# Recognition of S-adenosylmethionine decarboxylase proenzyme by a nanobody

The target was the S-adenosylmethionine decarboxylase proenzyme from Bacillales.

Target sequence: MMEEYSTFGRHCAVDAWGIDFELINDAEFLKSRMVEAAEKSGAHVLSVQYKQFEPQGATVLVLLSESHLSIHTYPEKGFAALDCYTCGDTVDPEVAINYLLGILKPETAYPKLLKRGEGPIEIIR

Starting nanobody, numbered sequentially along the chain: QWQLVESGGGLVQAGGSLRLSCTASGFPVSTVLMGWYRQTAGNEREWVAFIFVSGQTIYADSVKGRFTISRDNAKNTVYLQMNSLKPEDTAVYYCAALRRTYSGGRVSRRQYWGQGTPVTVSS

Predicted starting complex, target first:
Amino acid sequence: MMEEYSTFGRHCAVDAWGIDFELINDAEFLKSRMVEAAEKSGAHVLSVQYKQFEPQGATVLVLLSESHLSIHTYPEKGFAALDCYTCGDTVDPEVAINYLLGILKPETAYPKLLKRGEGPIEIIR
Amino acid sequence: QWQLVESGGGLVQAGGSLRLSCTASGFPVSTVLMGWYRQTAGNEREWVAFIFVSGQTIYADSVKGRFTISRDNAKNTVYLQMNSLKPEDTAVYYCAALRRTYSGGRVSRRQYWGQGTPVTVSS
């Protein structure tokens, strides 16, 4: 279709439950692990914004050359919402997400992988 | 008491296969997060695979497509099927169970380990 530029992308979204309070109430820890996850996936990190909320909770947004990786946490519920969107077919967003899930060790995770930018959004799995 | 006993490790040629088993006692494997880790000398334990309570599985990128975690609830056993083995897969493999605990109004998890089963992949 496109000569030199494609709008194709993959988007992995995960709801993860049963995570240690202390892990997901630590924005500095999460920021560091998110950068590691992005780098392990082969993505290039451009910048990071993050916030430690009161009385608890954290948000980390990692801007990538390939798009983004993010987490939002509810430590009092043992819950984190993660997503990674990468443009093109070079960086697989599941790599960064699975790296983080291996660290967070949730009791249960509910992932969805979406294909975007080639017609209607499609759930791959 | 919660116990995990791994078996099935050994020496195998590159490209070969092994199936590791982890038999649990004291709890049903279907009720907690179960996983496999591996460790080489001088390094921290590396996460390999999880099977969630729901039955969904995830893998470290280095093993995805080659390793499969599964569980047999009737035998209270979790397996790691390792195919297309590489020398880099040489490690002691540990089964883990991740028990959810409630402490001070917070959810936390306690990790239980087996003794480990050594795997050597020769070139």
């Amino acid at each position: 279709m496109m000569e030199e530029y494609s709008t194709f992308g993959r988007h992995c979204a995960v709801d993860a439950w049963g995570i240690d309070f202390e892990l997901i109430n630590d924005a500095e820890f999460l920021k560091s692990r998110m950068v590691e996850a992005a780098e392990k996936s082969g993505a290039h990190v451009l910048s990071v914004q993050y916030k430690q909320f009161e009385p608890q909770g954290a948000t980390v947004l990692v801007l990538l050359s390939e798009s983004h990786l993010s987490i939002h946490t509810y430590p009092e519920k043992g819950f984190a919402a993660l997503d990674c969107y990468t443009c093109g077919d070079t960086v697989d967003p599941e790599v960064a997400i699975n790296y983080l899930l291996g660290i967070l060790k949730p009791e249960t995770a509910y992932p969805k992988l979406l294909k975007r930018g080639e017609g209607p959004i499609e759930i791959i799995r | 008491q919660w116990q995990l006993v791994e078996s099935g490790g050994g020496l195998v040629q590159a490209g070969g296969s092994l199936r590791l088993s982890c038999t649990a006692s004291g709890f049903p494997v279907s009720t907690v997060l179960m996983g496999w880790y591996r460790q080489t000398a001088g390094n921290e334990r590396e996460w390999v695979a999880f099977i969630f309570v729901s039955g969904q599985t995830i893998y470290a990128d280095s093993v995805k497509g080659r390793f499969t975690i599964s569980r047999d609830n009737a035998k209270n056993t979790v397996y790691l099927q390792m195919n297309s083995l590489k020398p880099e897969d040489t490690a002691v493999y540990y089964c883990a169970a991740l028990r959810r605990t409630y402490s001070g109004g917070r959810v936390s998890r306690r990790q239980y380990w087996g003794q480990g089963t050594p795997v050597t992949v020769s070139s």

All structures were computed, so every effect on binding is a prediction and not a measurement.

## 1. Ile58 to Leu and Leu98 to Ile

In the binder, Ile58 of CDR2 rested against target Asn98 and Leu101, and Leu98 of CDR3 against target Lys105. With each replaced by its isomer, the variant came out behind in the prediction, and the starting design remained the parent sequence. No reliable complex was obtained. Branching may matter even when size is conserved, although neither replacement could be blamed individually.

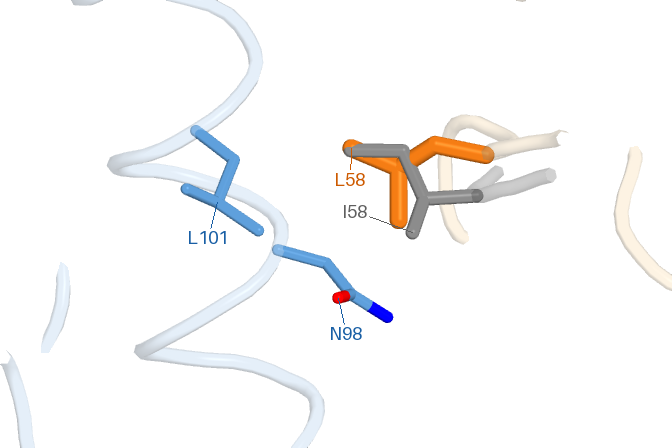
Ile58 to Leu beside target Asn98 and Leu101, with the old side chain gray, the new one orange and target residues blue. In every panel, a dashed line is a polar contact in that particular model; the text goes by what most predictions agree on, which may be fewer bonds.

## 2. Phe52 to Leu

The ring of binder Phe52, in CDR2, lay across target Pro106, Thr108 and Ala109, where a loop runs into a strand. Leucine here was expected to reduce affinity and was not kept. Its contacts were uncertain, but a smaller, nonplanar side chain probably covered this stretch less well.

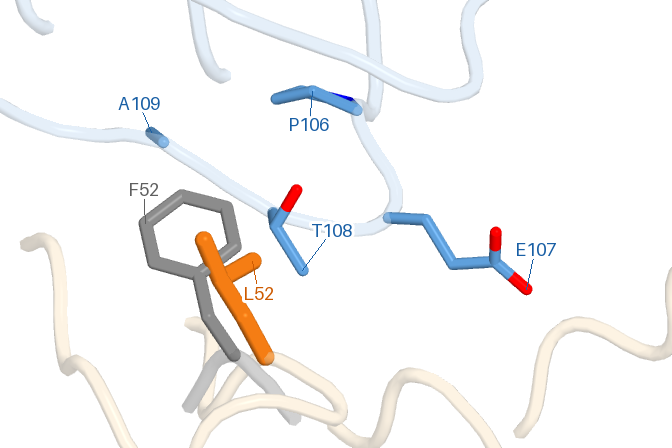
Phe52 to Leu, with target Pro106 through Ala109.

## 3. Phe52 to Lys

Lysine next replaced the same ring over target Pro106, Thr108 and Ala109. The prediction put this variant behind the parent sequence, which was retained. The binder could not be placed with confidence. A flexible, charged chain would plausibly give up nonpolar contact while paying to shed water.

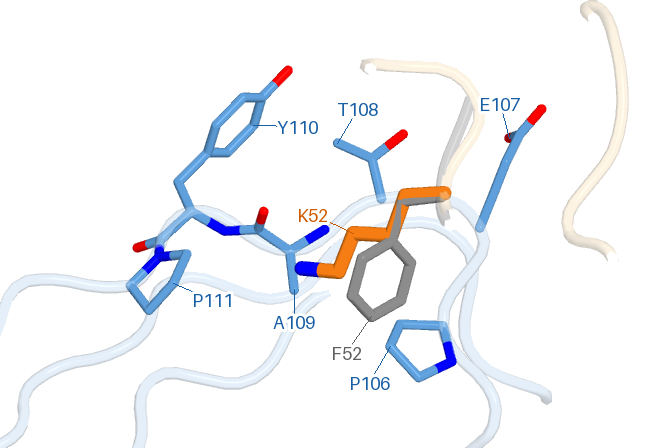
Phe52 to Lys, overlaid on the parent pose near target Pro106 through Pro111.

## 4. Val53 to Tyr

Binder Val53, also in CDR2, leaned on Glu107 in the target strand. Reduced affinity was predicted for tyrosine, so valine stayed. The model gave no dependable contacts to explain this, though a compact, β-branched residue may sit beside the strand more easily than a long phenolic one.

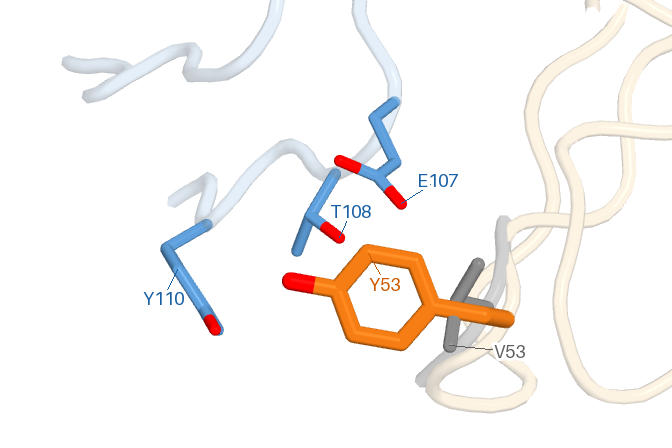
Val53 to Tyr, overlaid on the parent pose with target Glu107, Thr108 and Tyr110.

## 5. Ile58 to Glu

Glutamate replaced binder Ile58, which had touched Asn98 and Leu101 on a target helix. The variant fell behind the parent sequence in the prediction and was dropped. Its binding geometry was unresolved, but a carboxylate would presumably be poorly solvated against the target's leucine.

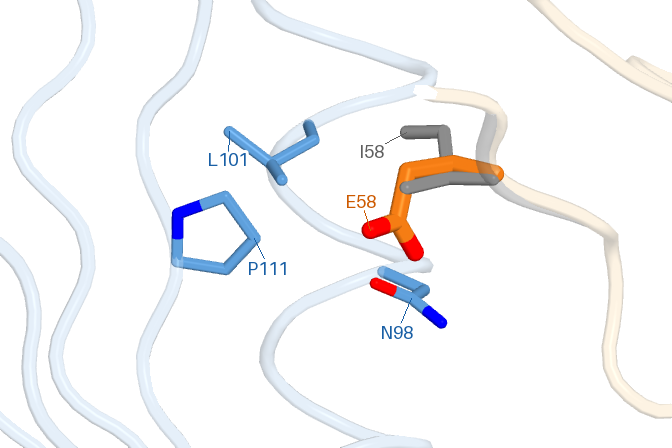
Ile58 to Glu, superposed on the parent pose with target Asn98, Leu101 and Pro111.

## 6. Leu33 to Asp and Phe50 to Arg

Binder Leu33 in CDR1 and Phe50 in CDR2 both met target Lys105, and Phe50 also covered target Gly102. Together, the two charged replacements were expected to reduce affinity, and neither was carried forward. No trustworthy arrangement emerged. Arginine may have repelled the target lysine, or either charge may have been too enclosed to remain hydrated.

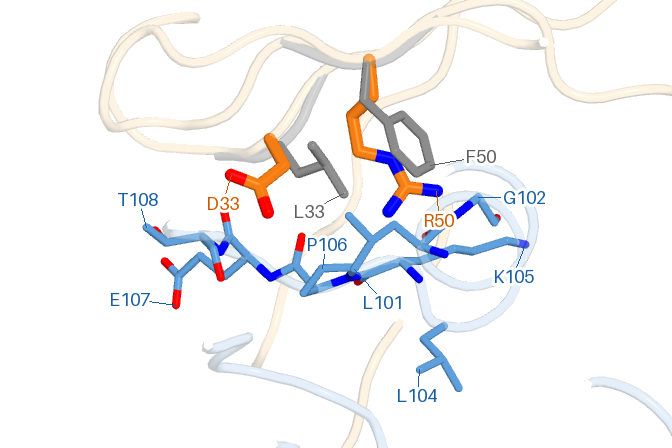
Leu33 to Asp and Phe50 to Arg, laid onto the parent pose around target Gly102 and Lys105.

## 7. Leu33 to Ile and Phe52 to Ser

This variant altered the branching of binder Leu33, next to target Lys105, and removed the Phe52 ring from target Pro106, Thr108 and Ala109. The parent sequence stayed ahead in the prediction. The new contacts could not be assigned. Loss of the ring would agree with the single replacements at position 52, but isoleucine may also have contributed.

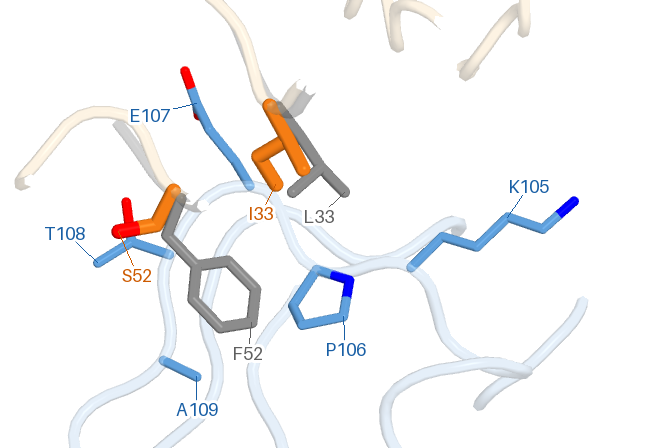
Leu33 to Ile and Phe52 to Ser, overlaid on the parent pose along target Lys105 through Ala109.

## 8. Ile58 to Phe and Ser108 to Tyr

Aromatic residues replaced binder Ile58, which adjoined target Asn98 and Leu101, and binder Ser108 in CDR3, which only grazed target Asp20. The pair came out behind in the prediction and was set aside. Crowding by either ring was possible, but the modelled complex was too uncertain to show it.

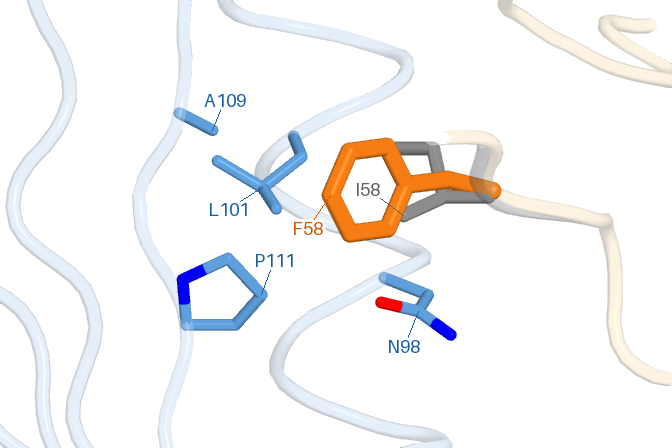
Ile58 to Phe, superposed on the parent pose with target Asn98, Leu101, Ala109 and Pro111.

## 9. Phe52 to Trp

Tryptophan enlarged the binder ring that faced target Pro106, Thr108 and Ala109. This replacement was expected to reduce affinity, and phenylalanine was kept. Although no secure placement was found, the result suggested that aromatic character alone was insufficient and that the site also selected for size.

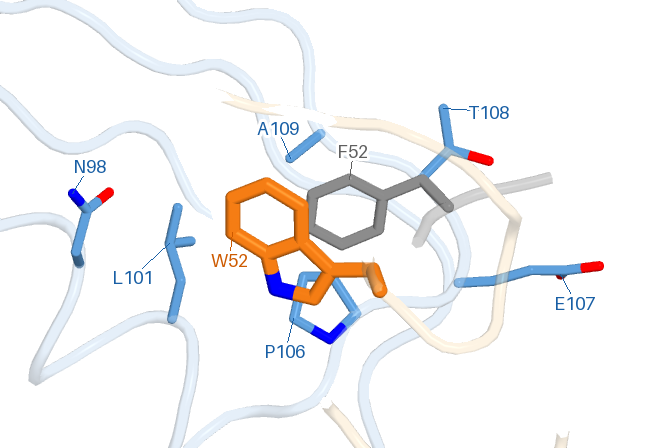
Phe52 to Trp among target Asn98, Leu101 and Pro106 through Ala109.

## 10. Ser108 to Asn

Binder Ser108, in marginal contact with target Asp20, became asparagine. In the prediction the variant trailed the parent sequence, which was kept. It gave no well-defined complex, and the slight original contact did not explain the loss.

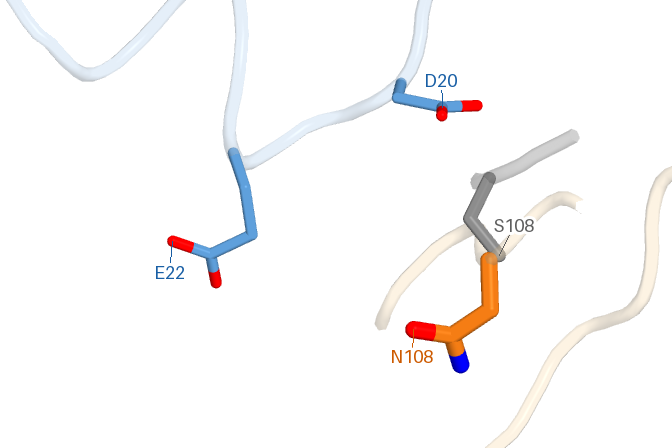
Ser108 to Asn near target Asp20 and Glu22.

## 11. Tyr59 to His and Leu98 to Asp

Binder Tyr59 in CDR2 brushed target Asn98, while binder Leu98 lay against target Lys105. Replacing both was expected to reduce affinity, so the parent sequence stood. Aspartate could in principle pair with the lysine, but no convincing geometry was obtained. Its short side chain may have held the charge in an unsuitable place, or the histidine may have been responsible.

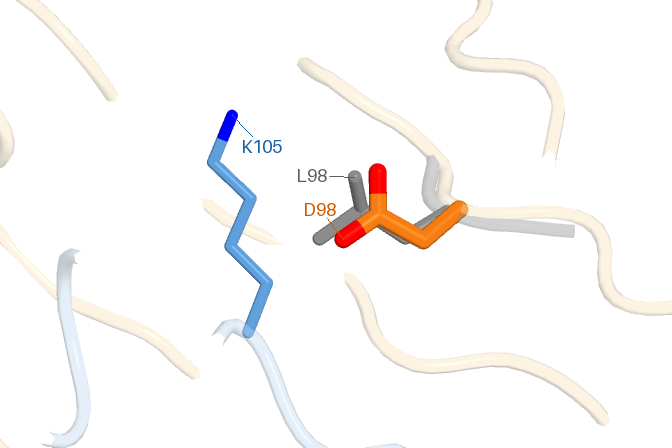
Leu98 to Asp, laid onto the parent pose beside target Lys105.

## 12. Ser54 to Arg and Ser108 to Phe

Two binder serines were enlarged: Ser54 in CDR2, which scarcely reached target Thr108, and Ser108, at the edge of target Asp20. The variant came out behind in the prediction and was discarded. Its contacts remained undetermined. Either bulky residue might have been hard to accommodate.

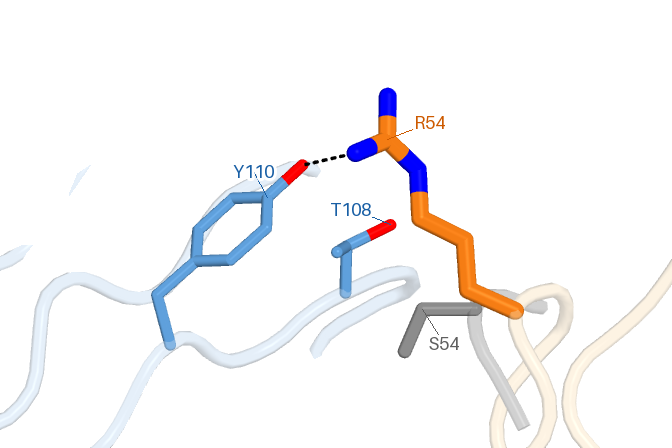
Ser54 to Arg with target Thr108 and Tyr110.

## 13. Ser108 to Thr and Arg109 to Leu

Binder Ser108 hardly met target Asp20, whereas its CDR3 neighbor Arg109 made a salt bridge and a backbone hydrogen bond to that aspartate and lay against target Lys105. Lower affinity was predicted for the double replacement, which was not adopted. The model did not settle on a binding mode. Leucine cannot form a salt bridge, which offered a likely explanation, though its effect was not separated from that of threonine.

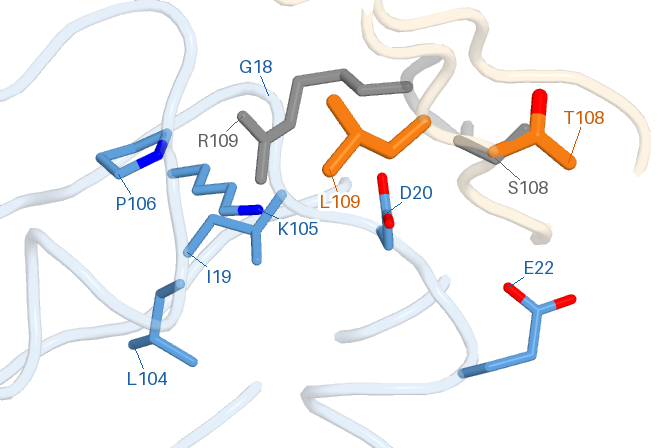
Ser108 to Thr and Arg109 to Leu, overlaid on the parent pose around target Asp20 and Lys105.

## 14. Phe52 to Tyr and Arg100 to Lys

A hydroxyl was added to the binder ring over target Pro106, Thr108 and Ala109, and lysine replaced CDR3 Arg100, the salt-bridge partner of target Glu107. The prediction placed the variant behind, leaving the parent sequence unchanged. Its interface could not be read reliably. Since every other replacement of Phe52 had accompanied a predicted loss, the hydroxyl was the more plausible cause, although it was not tested alone.

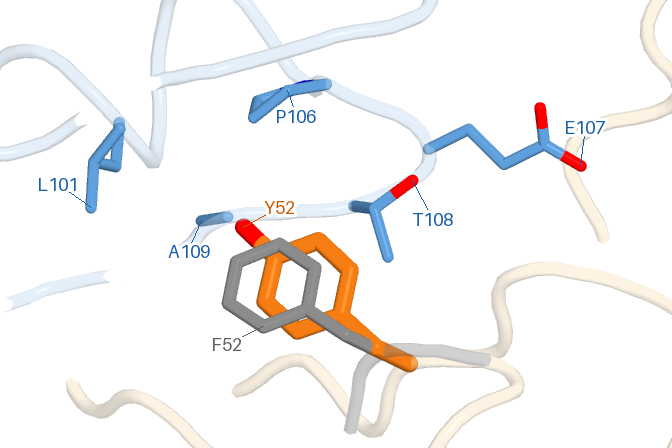
Phe52 to Tyr with target Leu101 and Pro106 through Ala109.

## 15. Ser54 to Asn

Asparagine replaced binder Ser54, which had made only glancing contact with target Thr108. The variant came out far ahead in the prediction and became the parent sequence.

Asn54 settled against target Thr108 and formed a hydrogen bond to the backbone of target Ala109. Binder Val53 gained contact with Thr108 as Phe52 lost it, and binder Gln111 lost its hydrogen bond to target Lys105. The amide probably had the reach that serine lacked, allowing it to satisfy a backbone group of the strand without the bulk and charge of the arginine in variant 12.

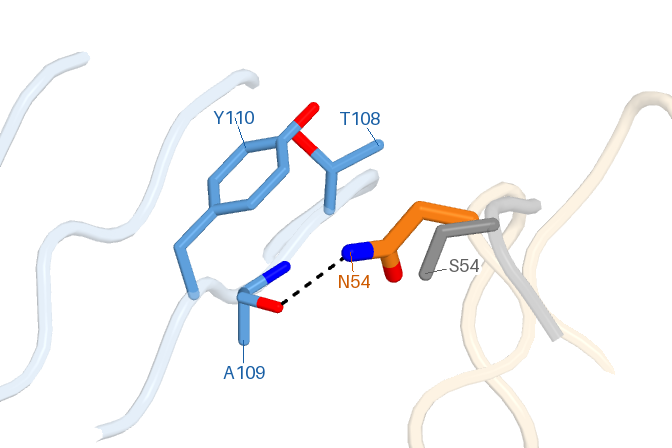
Ser54 to Asn beside target Thr108, Ala109 and Tyr110.

## 16. Leu98 to Thr and Gln111 to Glu

Both replacements lay in CDR3 near target Lys105, which binder Leu98 pressed against and binder Gln111 now only skimmed. The pair was expected to enhance affinity greatly, and both joined Asn54 in the parent sequence.

Glu111 formed a salt bridge with Lys105, while Thr98 had no persistent contact with the target. Binder Arg100 gained packing and a backbone hydrogen bond at target Pro106, and binder Val107 reached target Ile19. The new charge pair was a likely source of the gain, but the smaller threonine may also have let the loop seat more closely. No variant separated these effects.

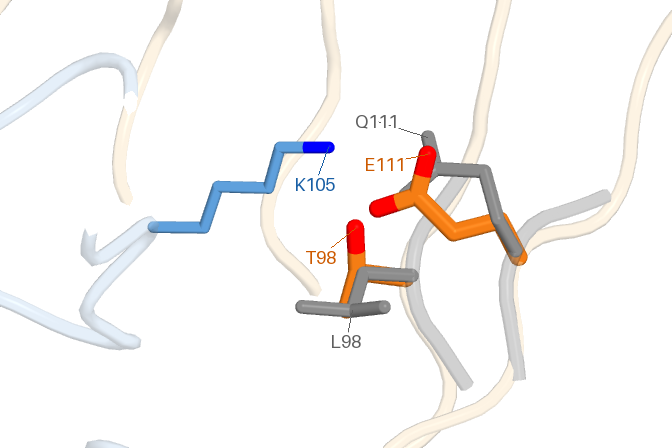
Leu98 to Thr and Gln111 to Glu with target Lys105.

## 17. Tyr59 to Asn

Binder Tyr59, on the fringe of target Asn98, was replaced by asparagine. The variant came out about level in the prediction, and the parent sequence kept its tyrosine. Asn59 touched the target just as lightly, and the salt bridge from binder Lys64 to target Glu94 disappeared. Neither the ring nor that bridge appeared decisive in this setting.

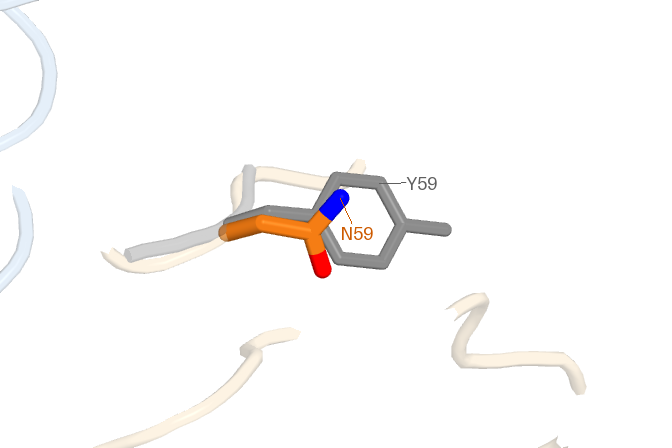
Tyr59 to Asn, with no target residue near enough to be drawn.

## 18. Phe50 to Leu and Arg100 to Lys

Binder Phe50 covered target Gly102 and Lys105. Binder Arg100 now donated hydrogen bonds to the target backbone at Gly18, Lys105 and Pro106, and lay along Pro106 and Glu107. With both replaced, the variant came out ahead in the prediction and was adopted.

Leu50 made only light contact with target Leu101 and Gly102, while binder framework Tyr37 came to rest against Lys105. Lys100 gave up the contacts with Pro106, kept the others, and added a salt bridge to target Asp20. The gain may have come from that bridge, from room made for Tyr37, or from both. The same lysine had been present in variant 14, which cast further suspicion on Tyr52 there, although the parent sequences differed.

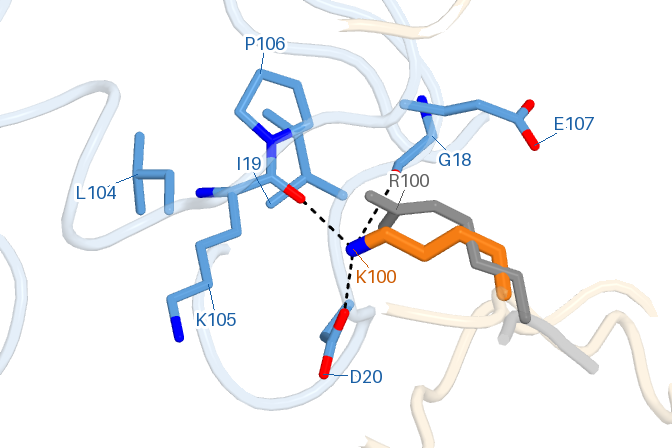
Arg100 to Lys among target Gly18 through Asp20 and Leu104 through Glu107.

## The resulting design and what the predictions favored

Variant 18 was the best overall and came out far ahead of the start in the prediction, with a confidently modelled interface. It carried Phe50 to Leu, Ser54 to Asn, Leu98 to Thr, Arg100 to Lys and Gln111 to Glu.

Final sequence: QWQLVESGGGLVQAGGSLRLSCTASGFPVSTVLMGWYRQTAGNEREWVALIFVNGQTIYADSVKGRFTISRDNAKNTVYLQMNSLKPEDTAVYYCAATRKTYSGGRVSRREYWGQGTPVTVSS

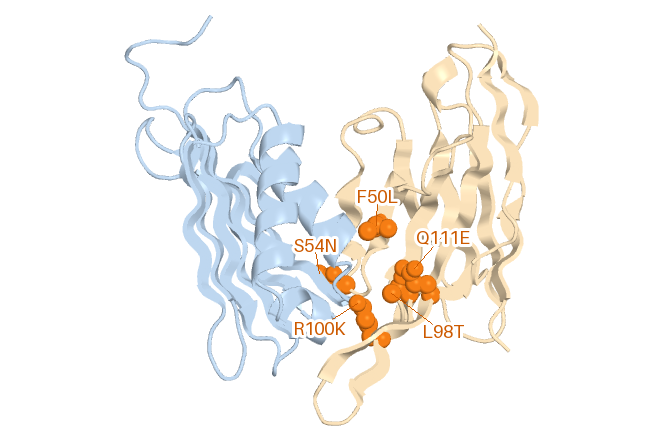
The whole final complex, with the target pale blue, the binder pale orange and side chains that differ from the start as orange spheres.

Along target Pro106 to Tyr110, the predictions favored a closely fitted CDR2: phenylalanine at binder position 52, a compact valine at 53 with its backbone hydrogen-bonded to that of target Glu107, and asparagine at 54 to reach the backbone of target Ala109. The neighboring target helix, from Asn98 to Gly102, was met by the binder's hydrophobic Trp47 and Ile58.

Around target Lys105 and Asp20, they favored well-placed complementary charges. Lys105 paired with binder Glu111, formed a hydrogen bond with binder Tyr37 and lay against binder Leu33. Asp20 paired with binder Lys100 and Arg109, next to a backbone hydrogen bond between binder Val107 and target Phe21. Smaller, uncharged residues were accepted at binder positions 50 and 98, each as part of a double replacement.

The predictions argued against replacing binder Phe52, or introducing tyrosine at 53, glutamate at 58 or asparagine at 108. Less directly, the double replacements cautioned against charges at binder positions 33, 50 and 98, bulky residues at 54 and 108, and the loss of Arg109.